The target was a bacterial protein annotated as an addiction module antitoxin. Its site comprised a short strand from D4 to V7 and a helical surface from R9 to Q35, interrupted by a loop at H17 and L18.

Target sequence: MPYDLRVDRQVIKDVGHLDPKIFRQVVTRILELGQNPRPHDSEELKAYRDPKVPGRKGFRADQGEYRVLYTVDEARKVVIVFRVAHRHEVYRVT

The binder was a nanobody, numbered here sequentially along its chain.

Starting sequence: QVQLQESGGGLVQPGGSLRLSCAASGRTSGILGASWFRQAPGKEREFVAVASWIRPLTFYADSVQGRFTVSRDDAKNTVYLQMNSLKPEDTAVYYCAILIYLDSGEISAYWGQGTQVTVSS

Here is the predicted structure of the unmutated complex.
Amino acid sequence: MPYDLRVDRQVIKDVGHLDPKIFRQVVTRILELGQNPRPHDSEELKAYRDPKVPGRKGFRADQGEYRVLYTVDEARKVVIVFRVAHRHEVYRVT
Amino acid sequence: QVQLQESGGGLVQPGGSLRLSCAASGRTSGILGASWFRQAPGKEREFVAVASWIRPLTFYADSVQGRFTVSRDDAKNTVYLQMNSLKPEDTAVYYCAILIYLDSGEISAYWGQGTQVTVSS
Repeated sequence: MPYDLRVDRQVIKDVGHLDPKIFRQVVTRILELGQNPRPHDSEELKAYRDPKVPGRKGFRADQGEYRVLYTVDEARKVVIVFRVAHRHEVYRVT
Repeated sequence: QVQLQESGGGLVQPGGSLRLSCAASGRTSGILGASWFRQAPGKEREFVAVASWIRPLTFYADSVQGRFTVSRDDAKNTVYLQMNSLKPEDTAVYYCAILIYLDSGEISAYWGQGTQVTVSS
């Protein structure tokens, strides 16, 4: 069952400087999360603490050297992508 | 609260043209970007094109480069895929996905329902 897909404004900035091929791959990955919020290669972000909803889990989905960081609001059936970061920068944004 | 309606598909001869439309309705303030995908029978869905209007950028799959063009009409909240010089290999169901500002200030993405394109003599 598809979820609504929300994208934080910061993600627009995060992807704004990606090379076009990488940009299209990351955008494709993001769009797929609305259709399946837990793809087999997604991972929980164990250290993630949601600033708005205590206890809400964070996840990552990989795309090459980049990580799509998101949460899932199961009650409303919404996937919220909140950051895109290079694999070496993930701690800085979570 | 936003609905996408795809249209413009159909049967066309090789070498012909079609323009697919992907129209957004509902509580939307503008289209930020769009992607097109296609899926032929028995094959996996594949990327066709992406456009961003925040950072001007288009990117096309090699198989369609030079023949397909993505555009938008902001007044109609509609994105187009112009398909020229069509080949039988372009036969597929085409799906749009649009990134939209909502009236709430949130940014959301939506998938269209798919439109069949058949290129056959």

All structures and binding effects described here are computational predictions, not experimental findings.

In the starting model, the binder's CDR3 ran alongside the target strand, with I107 and A109 making backbone hydrogen bonds to target V7 and L5. CDR2 covered the target from I12 to R24, while framework residues F37, R45, F47 and W111 met target R24, T28, L31 and Q35. Each step mutated the current lead, initially the starting design, and was compared with it.

## Step 1: I54F and S108R

The predicted consequence of I54F and S108R was essentially preserved binding. In CDR2, F54 kept the contact with target I12 and also reached V15 and F23. In CDR3, R108 replaced a hydrogen bond to target R6 with a salt bridge to D4, but brought its positive charge close to R6. Binder G105 also lost its hydrogen bond to target R9. Gains and costs may have cancelled, and neither mutation was kept.

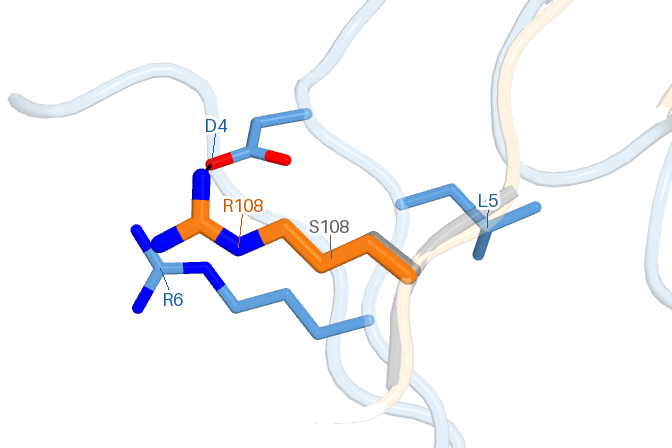
S108R beside target D4, L5 and R6, with the old side chain gray, the new one orange and target residues blue, as in all the close-ups. These views use one predicted model apiece and draw its polar contacts as dashes; the description keeps to bonds found in a majority of the models.

## Step 2: V50W and F59E

V50W and F59E on the binder sent predicted binding far below that of the current lead. Within CDR2, W50 added contact with target F23. E59 formed a salt bridge with target R24 but gave up the phenylalanine's contacts with P20 and K21. An exposed ion pair may have been poor compensation for aromatic packing, although the bulk of tryptophan could also have been responsible.

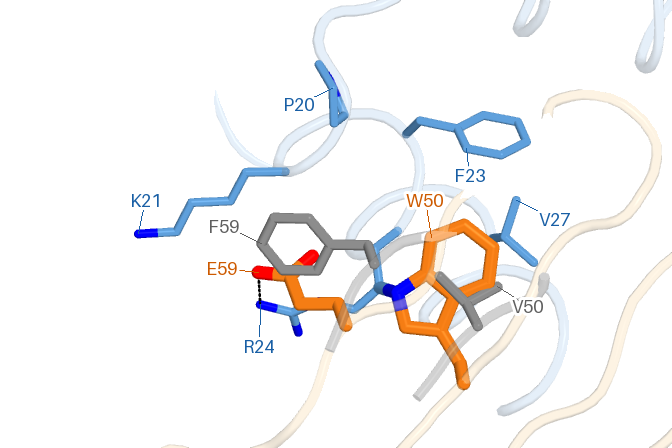
V50W and F59E with target P20, K21, F23, R24 and V27.

## Step 3: R55M and I107T

When it came to R55M and I107T, predicted binding became much worse. The complex could not be modelled reliably. Previously, R55 in CDR2 had hydrogen-bonded to the backbone of target G16 and L18, which a methionine side chain cannot do. I107 had rested against target V7, R9 and I12, where threonine would be smaller and more polar. Either change might have mattered.

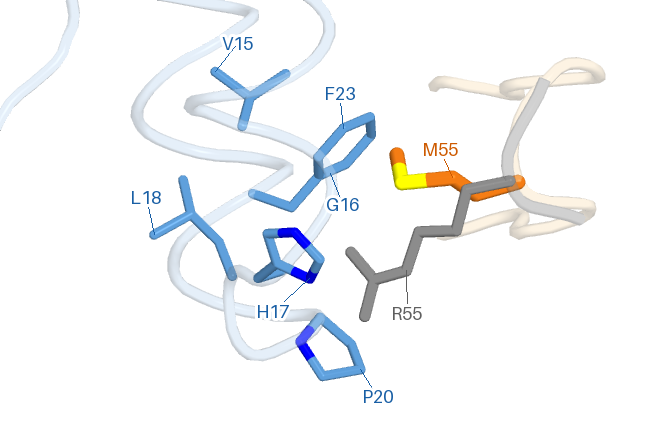
R55M near target V15, G16, H17 and L18.

## Step 4: E106N and I107A

Carrying E106N and I107A, the modelled complex appeared far less stable than the current lead. Neutral N106 lost the salt bridge to target R6, and binder S108 lost its hydrogen bond to the same arginine. A107 retained the backbone bond to target V7 but none of the isoleucine's packing, suggesting that backbone pairing alone was insufficient.

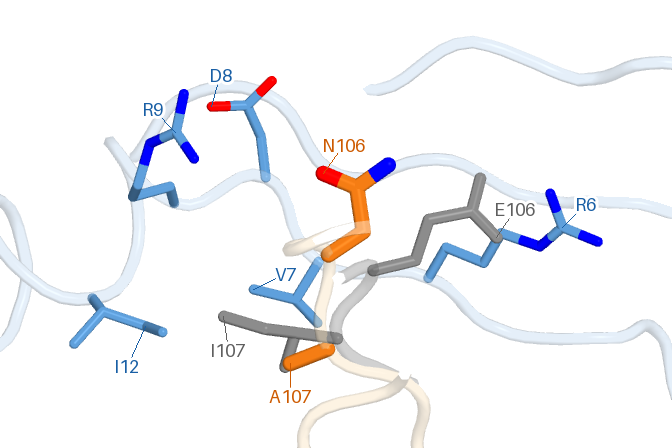
E106N and I107A along target R6, V7, D8, R9 and I12.

## Step 5: L57K and S108D

With L57K and S108D, predicted binding weakened sharply. No dependable binding arrangement emerged, so the new contacts were unknown. Lysine put a charge where the CDR2 leucine had covered nonpolar target P20 and F23. Aspartate might have attracted target R6 but could also have been repelled by D4.

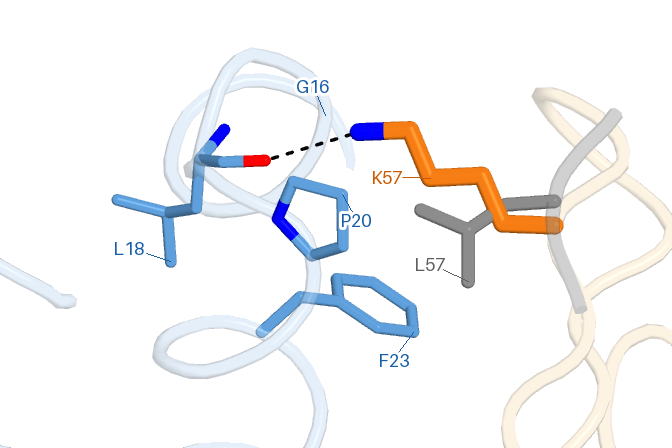
L57K near target G16, L18, P20 and F23.

## Step 6: L57N and Y101D

For predicted binding, L57N together with Y101D was strongly detrimental. N57 still touched target P20 and F23, though with a polar amide, and binder R55 lost its bond to target L18. In CDR3, D101 exchanged the tyrosine's packing and hydrogen bond with target R9 for a salt bridge. Both mutations reduced nonpolar surface, a plausible source of the loss.

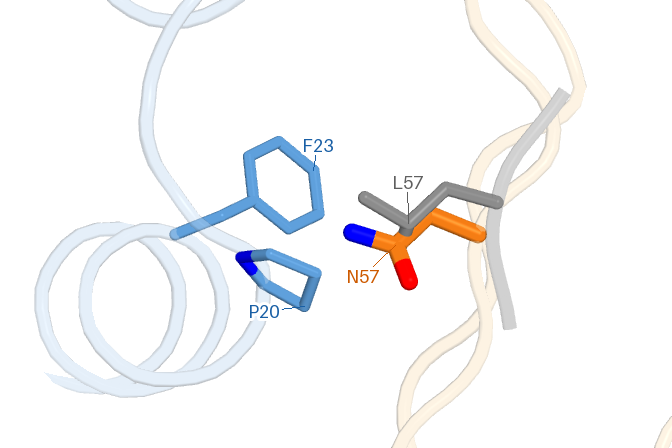
L57N against target P20 and F23.

## Step 7: A97S and Y101L

The predicted consequence of A97S and Y101L was greatly weakened binding. At the base of CDR3, polar S97 only grazed target L31, against which alanine had sat. L101 lacked the tyrosine's hydroxyl and scarcely reached target R9, while binder I107 lost contact with target V7. The individual contributions could not be separated.

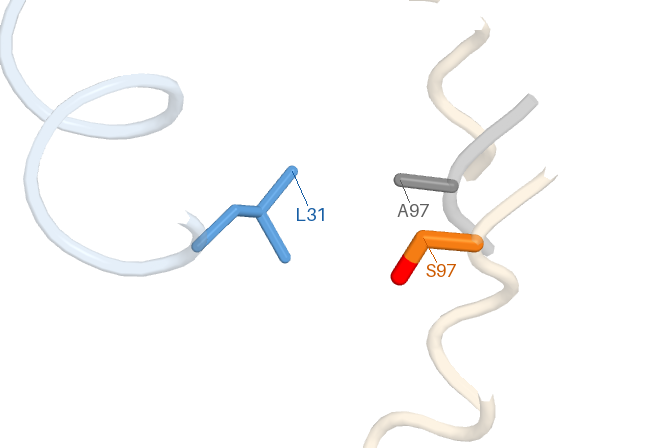
A97S beside target L31.

## Step 8: S35V and I107M

S35V and I107M on the binder lowered predicted binding substantially. V35 in CDR1 made fuller contact with target L31 than serine had. M107 kept the backbone bond to target V7 and the contacts with R9 and I12, but its side chain no longer lay against V7. Unbranched methionine may have fitted poorly, although an effect of V35 could not be excluded.

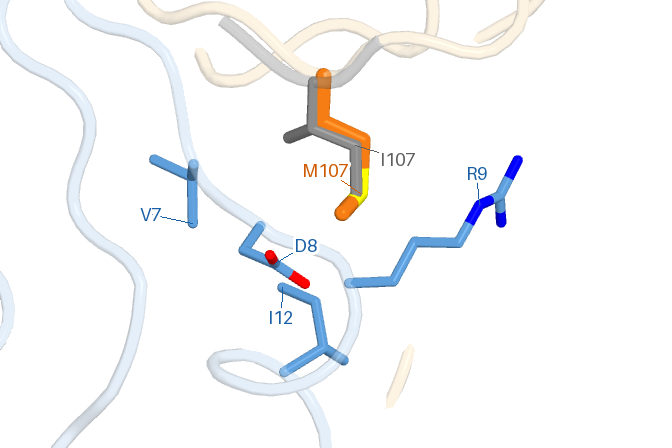
I107M with target V7, D8, R9 and I12.

## Step 9: S52I

As for S52I, predicted binding became much worse. Both side chains at this CDR2 position contacted target F23, and the only contact lost was the hydrogen bond from binder Y101 to target R9. The larger residue may have crowded the interface, but the contacts did not clearly explain so large an effect.

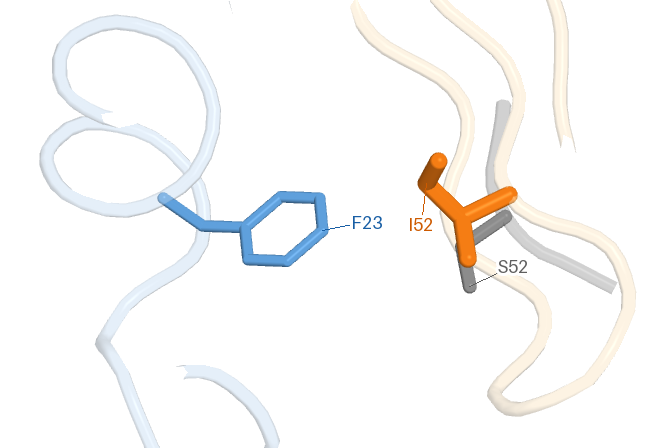
S52I beside target F23.

## Step 10: A109N

Carrying A109N, the complex was predicted to be far less stable than the current lead. Its geometry was too uncertain to interpret. Alanine had both paired with the backbone of target L5 and nestled against that residue, so a larger, polar side chain probably suited this close approach badly.

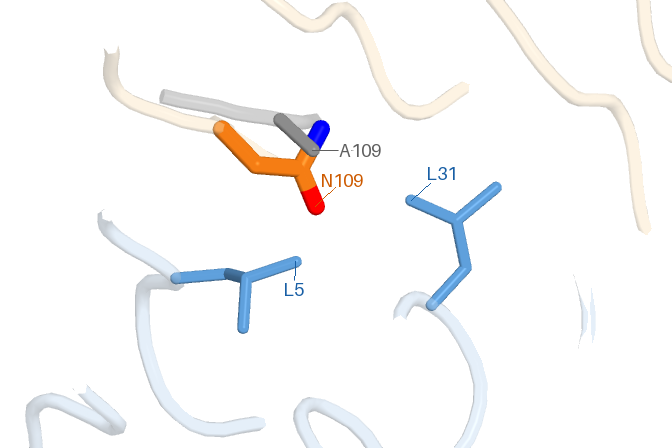
A109N near target L5 and L31.

## Step 11: G105F

With G105F, predicted binding weakened. The glycine's backbone hydrogen bond to target R9 disappeared, and the ring found no lasting contact with the target. Glycine permits backbone conformations that other residues disfavor, and CDR3 may have relied on that freedom.

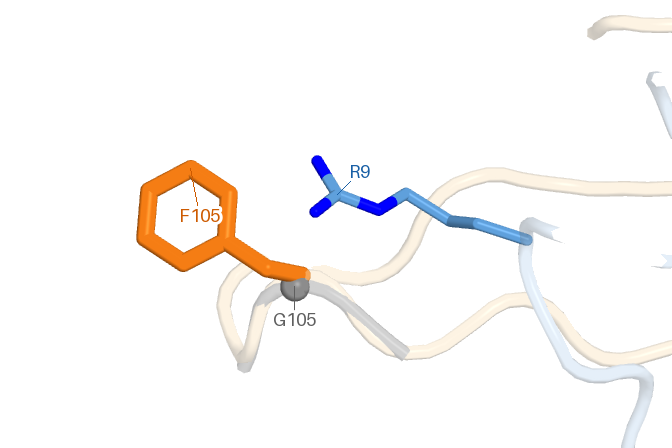
G105F near target R9.

## Step 12: V50Q and L57V

For binding to the target, V50Q with L57V was predicted to be detrimental. Q50 gained contact with target V27 and a hydrogen bond to T28, and binder R55 gained contacts with target V15 and F23. However, the shorter V57 no longer reached target P20, and binder F37 lost target L31. The lost nonpolar packing may have outweighed these additions.

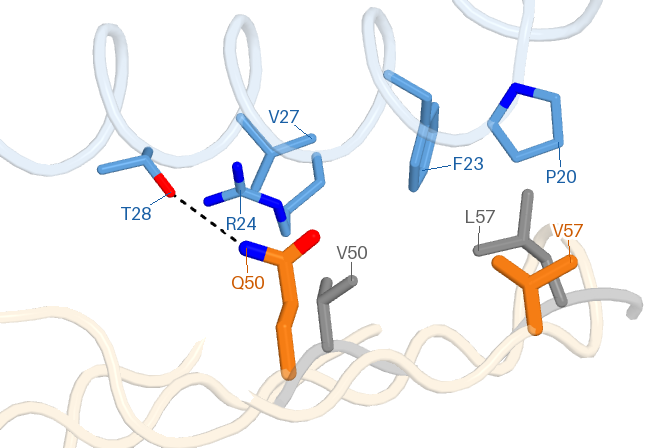
V50Q and L57V with target P20, F23, R24, V27 and T28.

## Step 13: S108Y

The predicted consequence of S108Y was strengthened binding. Where serine had offered a hydrogen bond to target R6, tyrosine lay across D4, L5 and R6. Its ring probably helped by covering the strand without placing a charge beside oppositely charged residues, as arginine and aspartate would. This design became the current lead.

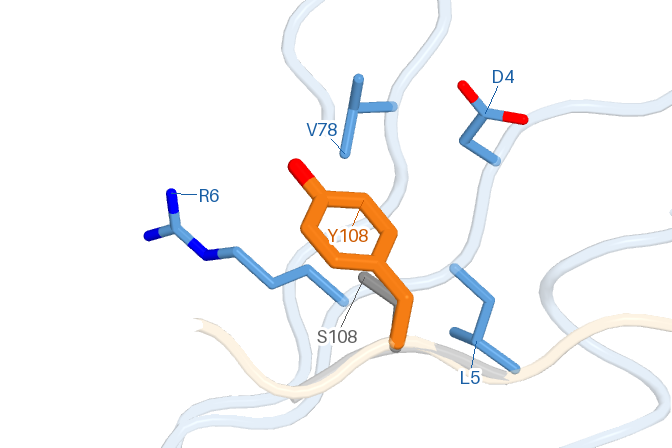
S108Y with target D4, L5, R6 and V78.

## Step 14: G105K

G105K on the binder brought predicted binding below that of the current lead. The backbone bond to target R9 survived, and binder S104 added another, but Y108 lost contact with target D4 and L5. As with phenylalanine, replacing glycine may have reshaped the loop, and the mutation was not retained.

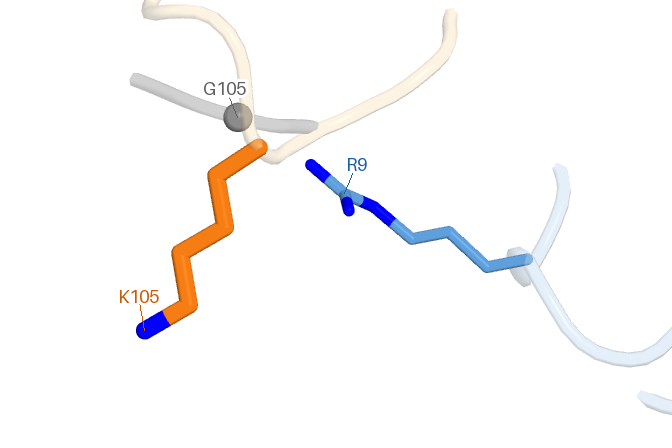
G105K near target R9.

## Step 15: I107A

When it came to I107A alone, predicted binding became much worse. No reliable complex was obtained once the side chain that had rested against target V7 and R9 was cut back to a methyl group. This isolated position 107 as important, even with Y108 present, and suggested that it served as a hydrophobic anchor.

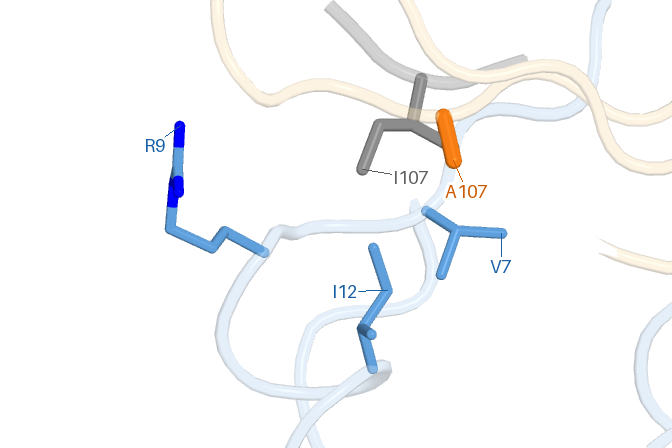
I107A near target V7, R9 and I12.

## Step 16: G33V and L99I

Carrying G33V and L99I, the modelled complex appeared more stable than the current lead. In CDR1, V33 met target F23, where glycine had made no consistent contact, and neighboring binder L32 gained contact with target I12. In CDR3, I99 gave up the leucine's contact with target V7 and only brushed V27 and L31. The added CDR1 packing offered a plausible explanation, but neither mutation was tested alone. Both joined Y108 in the current lead.

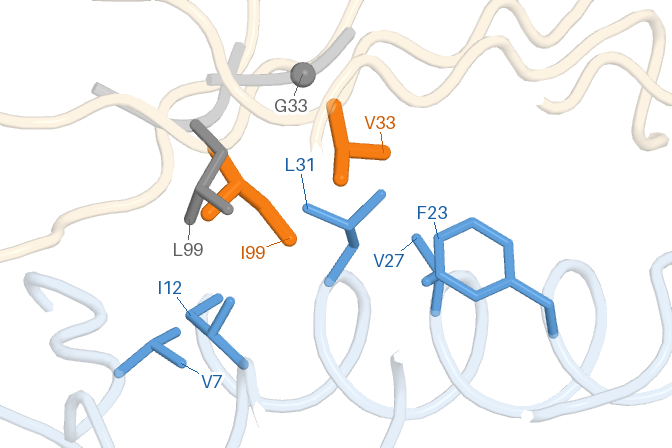
G33V and L99I with target V7, I12, F23, V27 and L31.

## Step 17: L57I and I107V

With L57I and I107V, predicted binding held about steady. I57 preserved the contacts with target P20 and F23. V107 lost those with target R9 and I12 but kept both its backbone bond and its packing with V7. Branched, nonpolar contact with V7 therefore seemed the more important feature of this position. The current lead was unchanged.

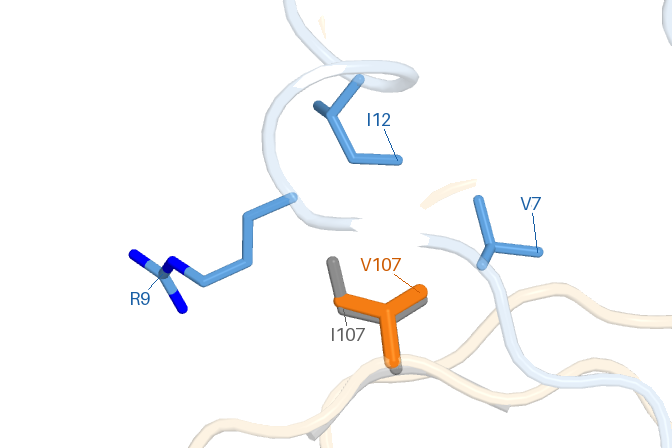
I107V with target V7, R9 and I12.

## Step 18: V33I

For predicted binding, V33I was roughly neutral. Isoleucine kept the contact with target F23 and extended to V27, while binder V50 also reached target F23. The position evidently had room for the extra carbon but gained no clear advantage from it, and valine was retained.

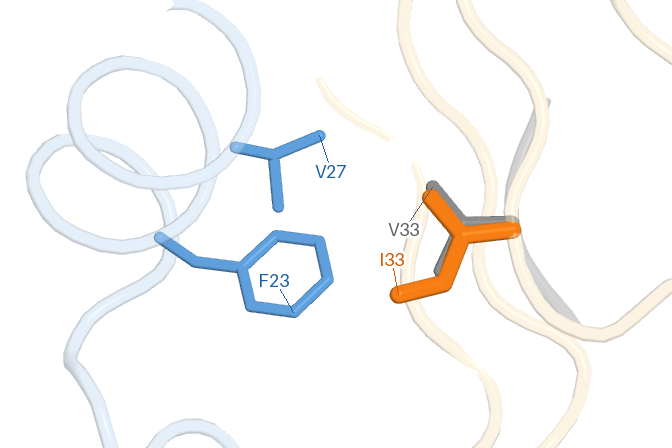
V33I beside target F23 and V27.

## Step 19: L57E

The predicted consequence of L57E was weakened binding. Glutamate still touched target P20 but lost F23. Binder R55 gained contact with that ring, whereas V33 lost it and binder F59 lost target K21. A charged group probably suited this nonpolar patch poorly, and leucine was retained.

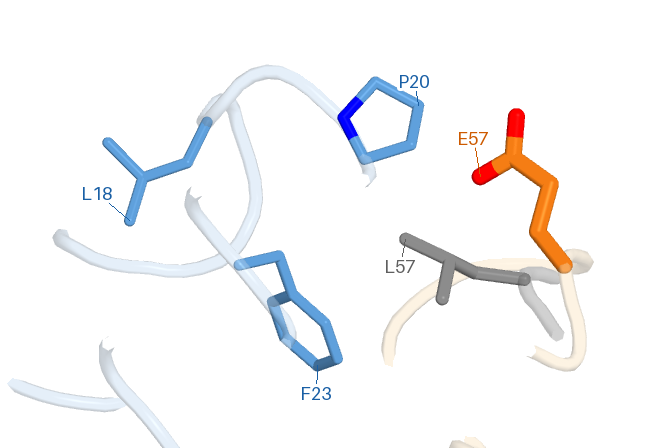
L57E near target L18, P20 and F23.

## The resulting design and the target's preferences

The best design was the lead established in step 16, carrying G33V, L99I and S108Y. It was predicted to bind better than the starting nanobody, and its interface was modelled with confidence.

Final sequence: QVQLQESGGGLVQPGGSLRLSCAASGRTSGILVASWFRQAPGKEREFVAVASWIRPLTFYADSVQGRFTVSRDDAKNTVYLQMNSLKPEDTAVYYCAIIIYLDSGEIYAYWGQGTQVTVSS

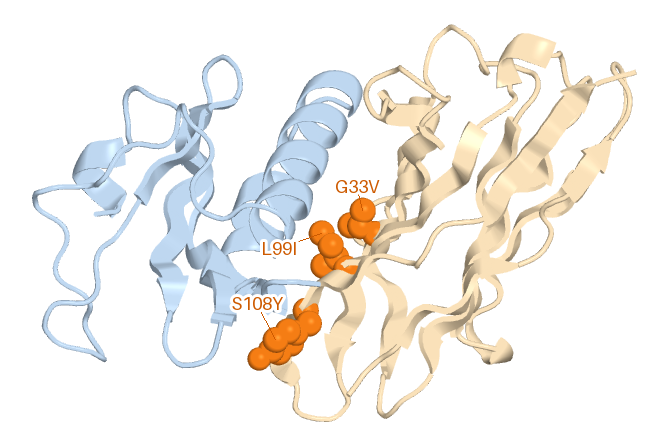
The whole final complex, with the target pale blue, the binder pale orange and side chains that differ from the start shown as orange spheres.

Along the target strand, the predictions favored backbone pairing through binder positions 107 and 109, supported by well-fitted side chains. These were a branched hydrophobic residue at 107 against target V7, a small alanine at 109 against L5, and an uncharged aromatic ring at 108 over L5 and R6. Glycine was preferred at 105, and the final model retained the salt bridge from binder E106 to target R6.

On the helical surface, the predictions favored nonpolar cover of target P20 and F23, with leucine or isoleucine at binder position 57 and a small serine at 52. Valine or isoleucine at 33, in the presence of I99, also suited F23. Binder V50, R55, F59, A97 and Y101 were replaced only in paired mutations, so the case for keeping each was less direct. Framework F37, R45, F47 and W111 remained in contact with the target but were never varied.

The changes to avoid, on these predictions, were truncating 107 to alanine, enlarging 52, 105 or 109, and making 57 charged or polar. Designs that gained a salt bridge or hydrogen bond while surrendering nonpolar packing repeatedly fared worse in the models.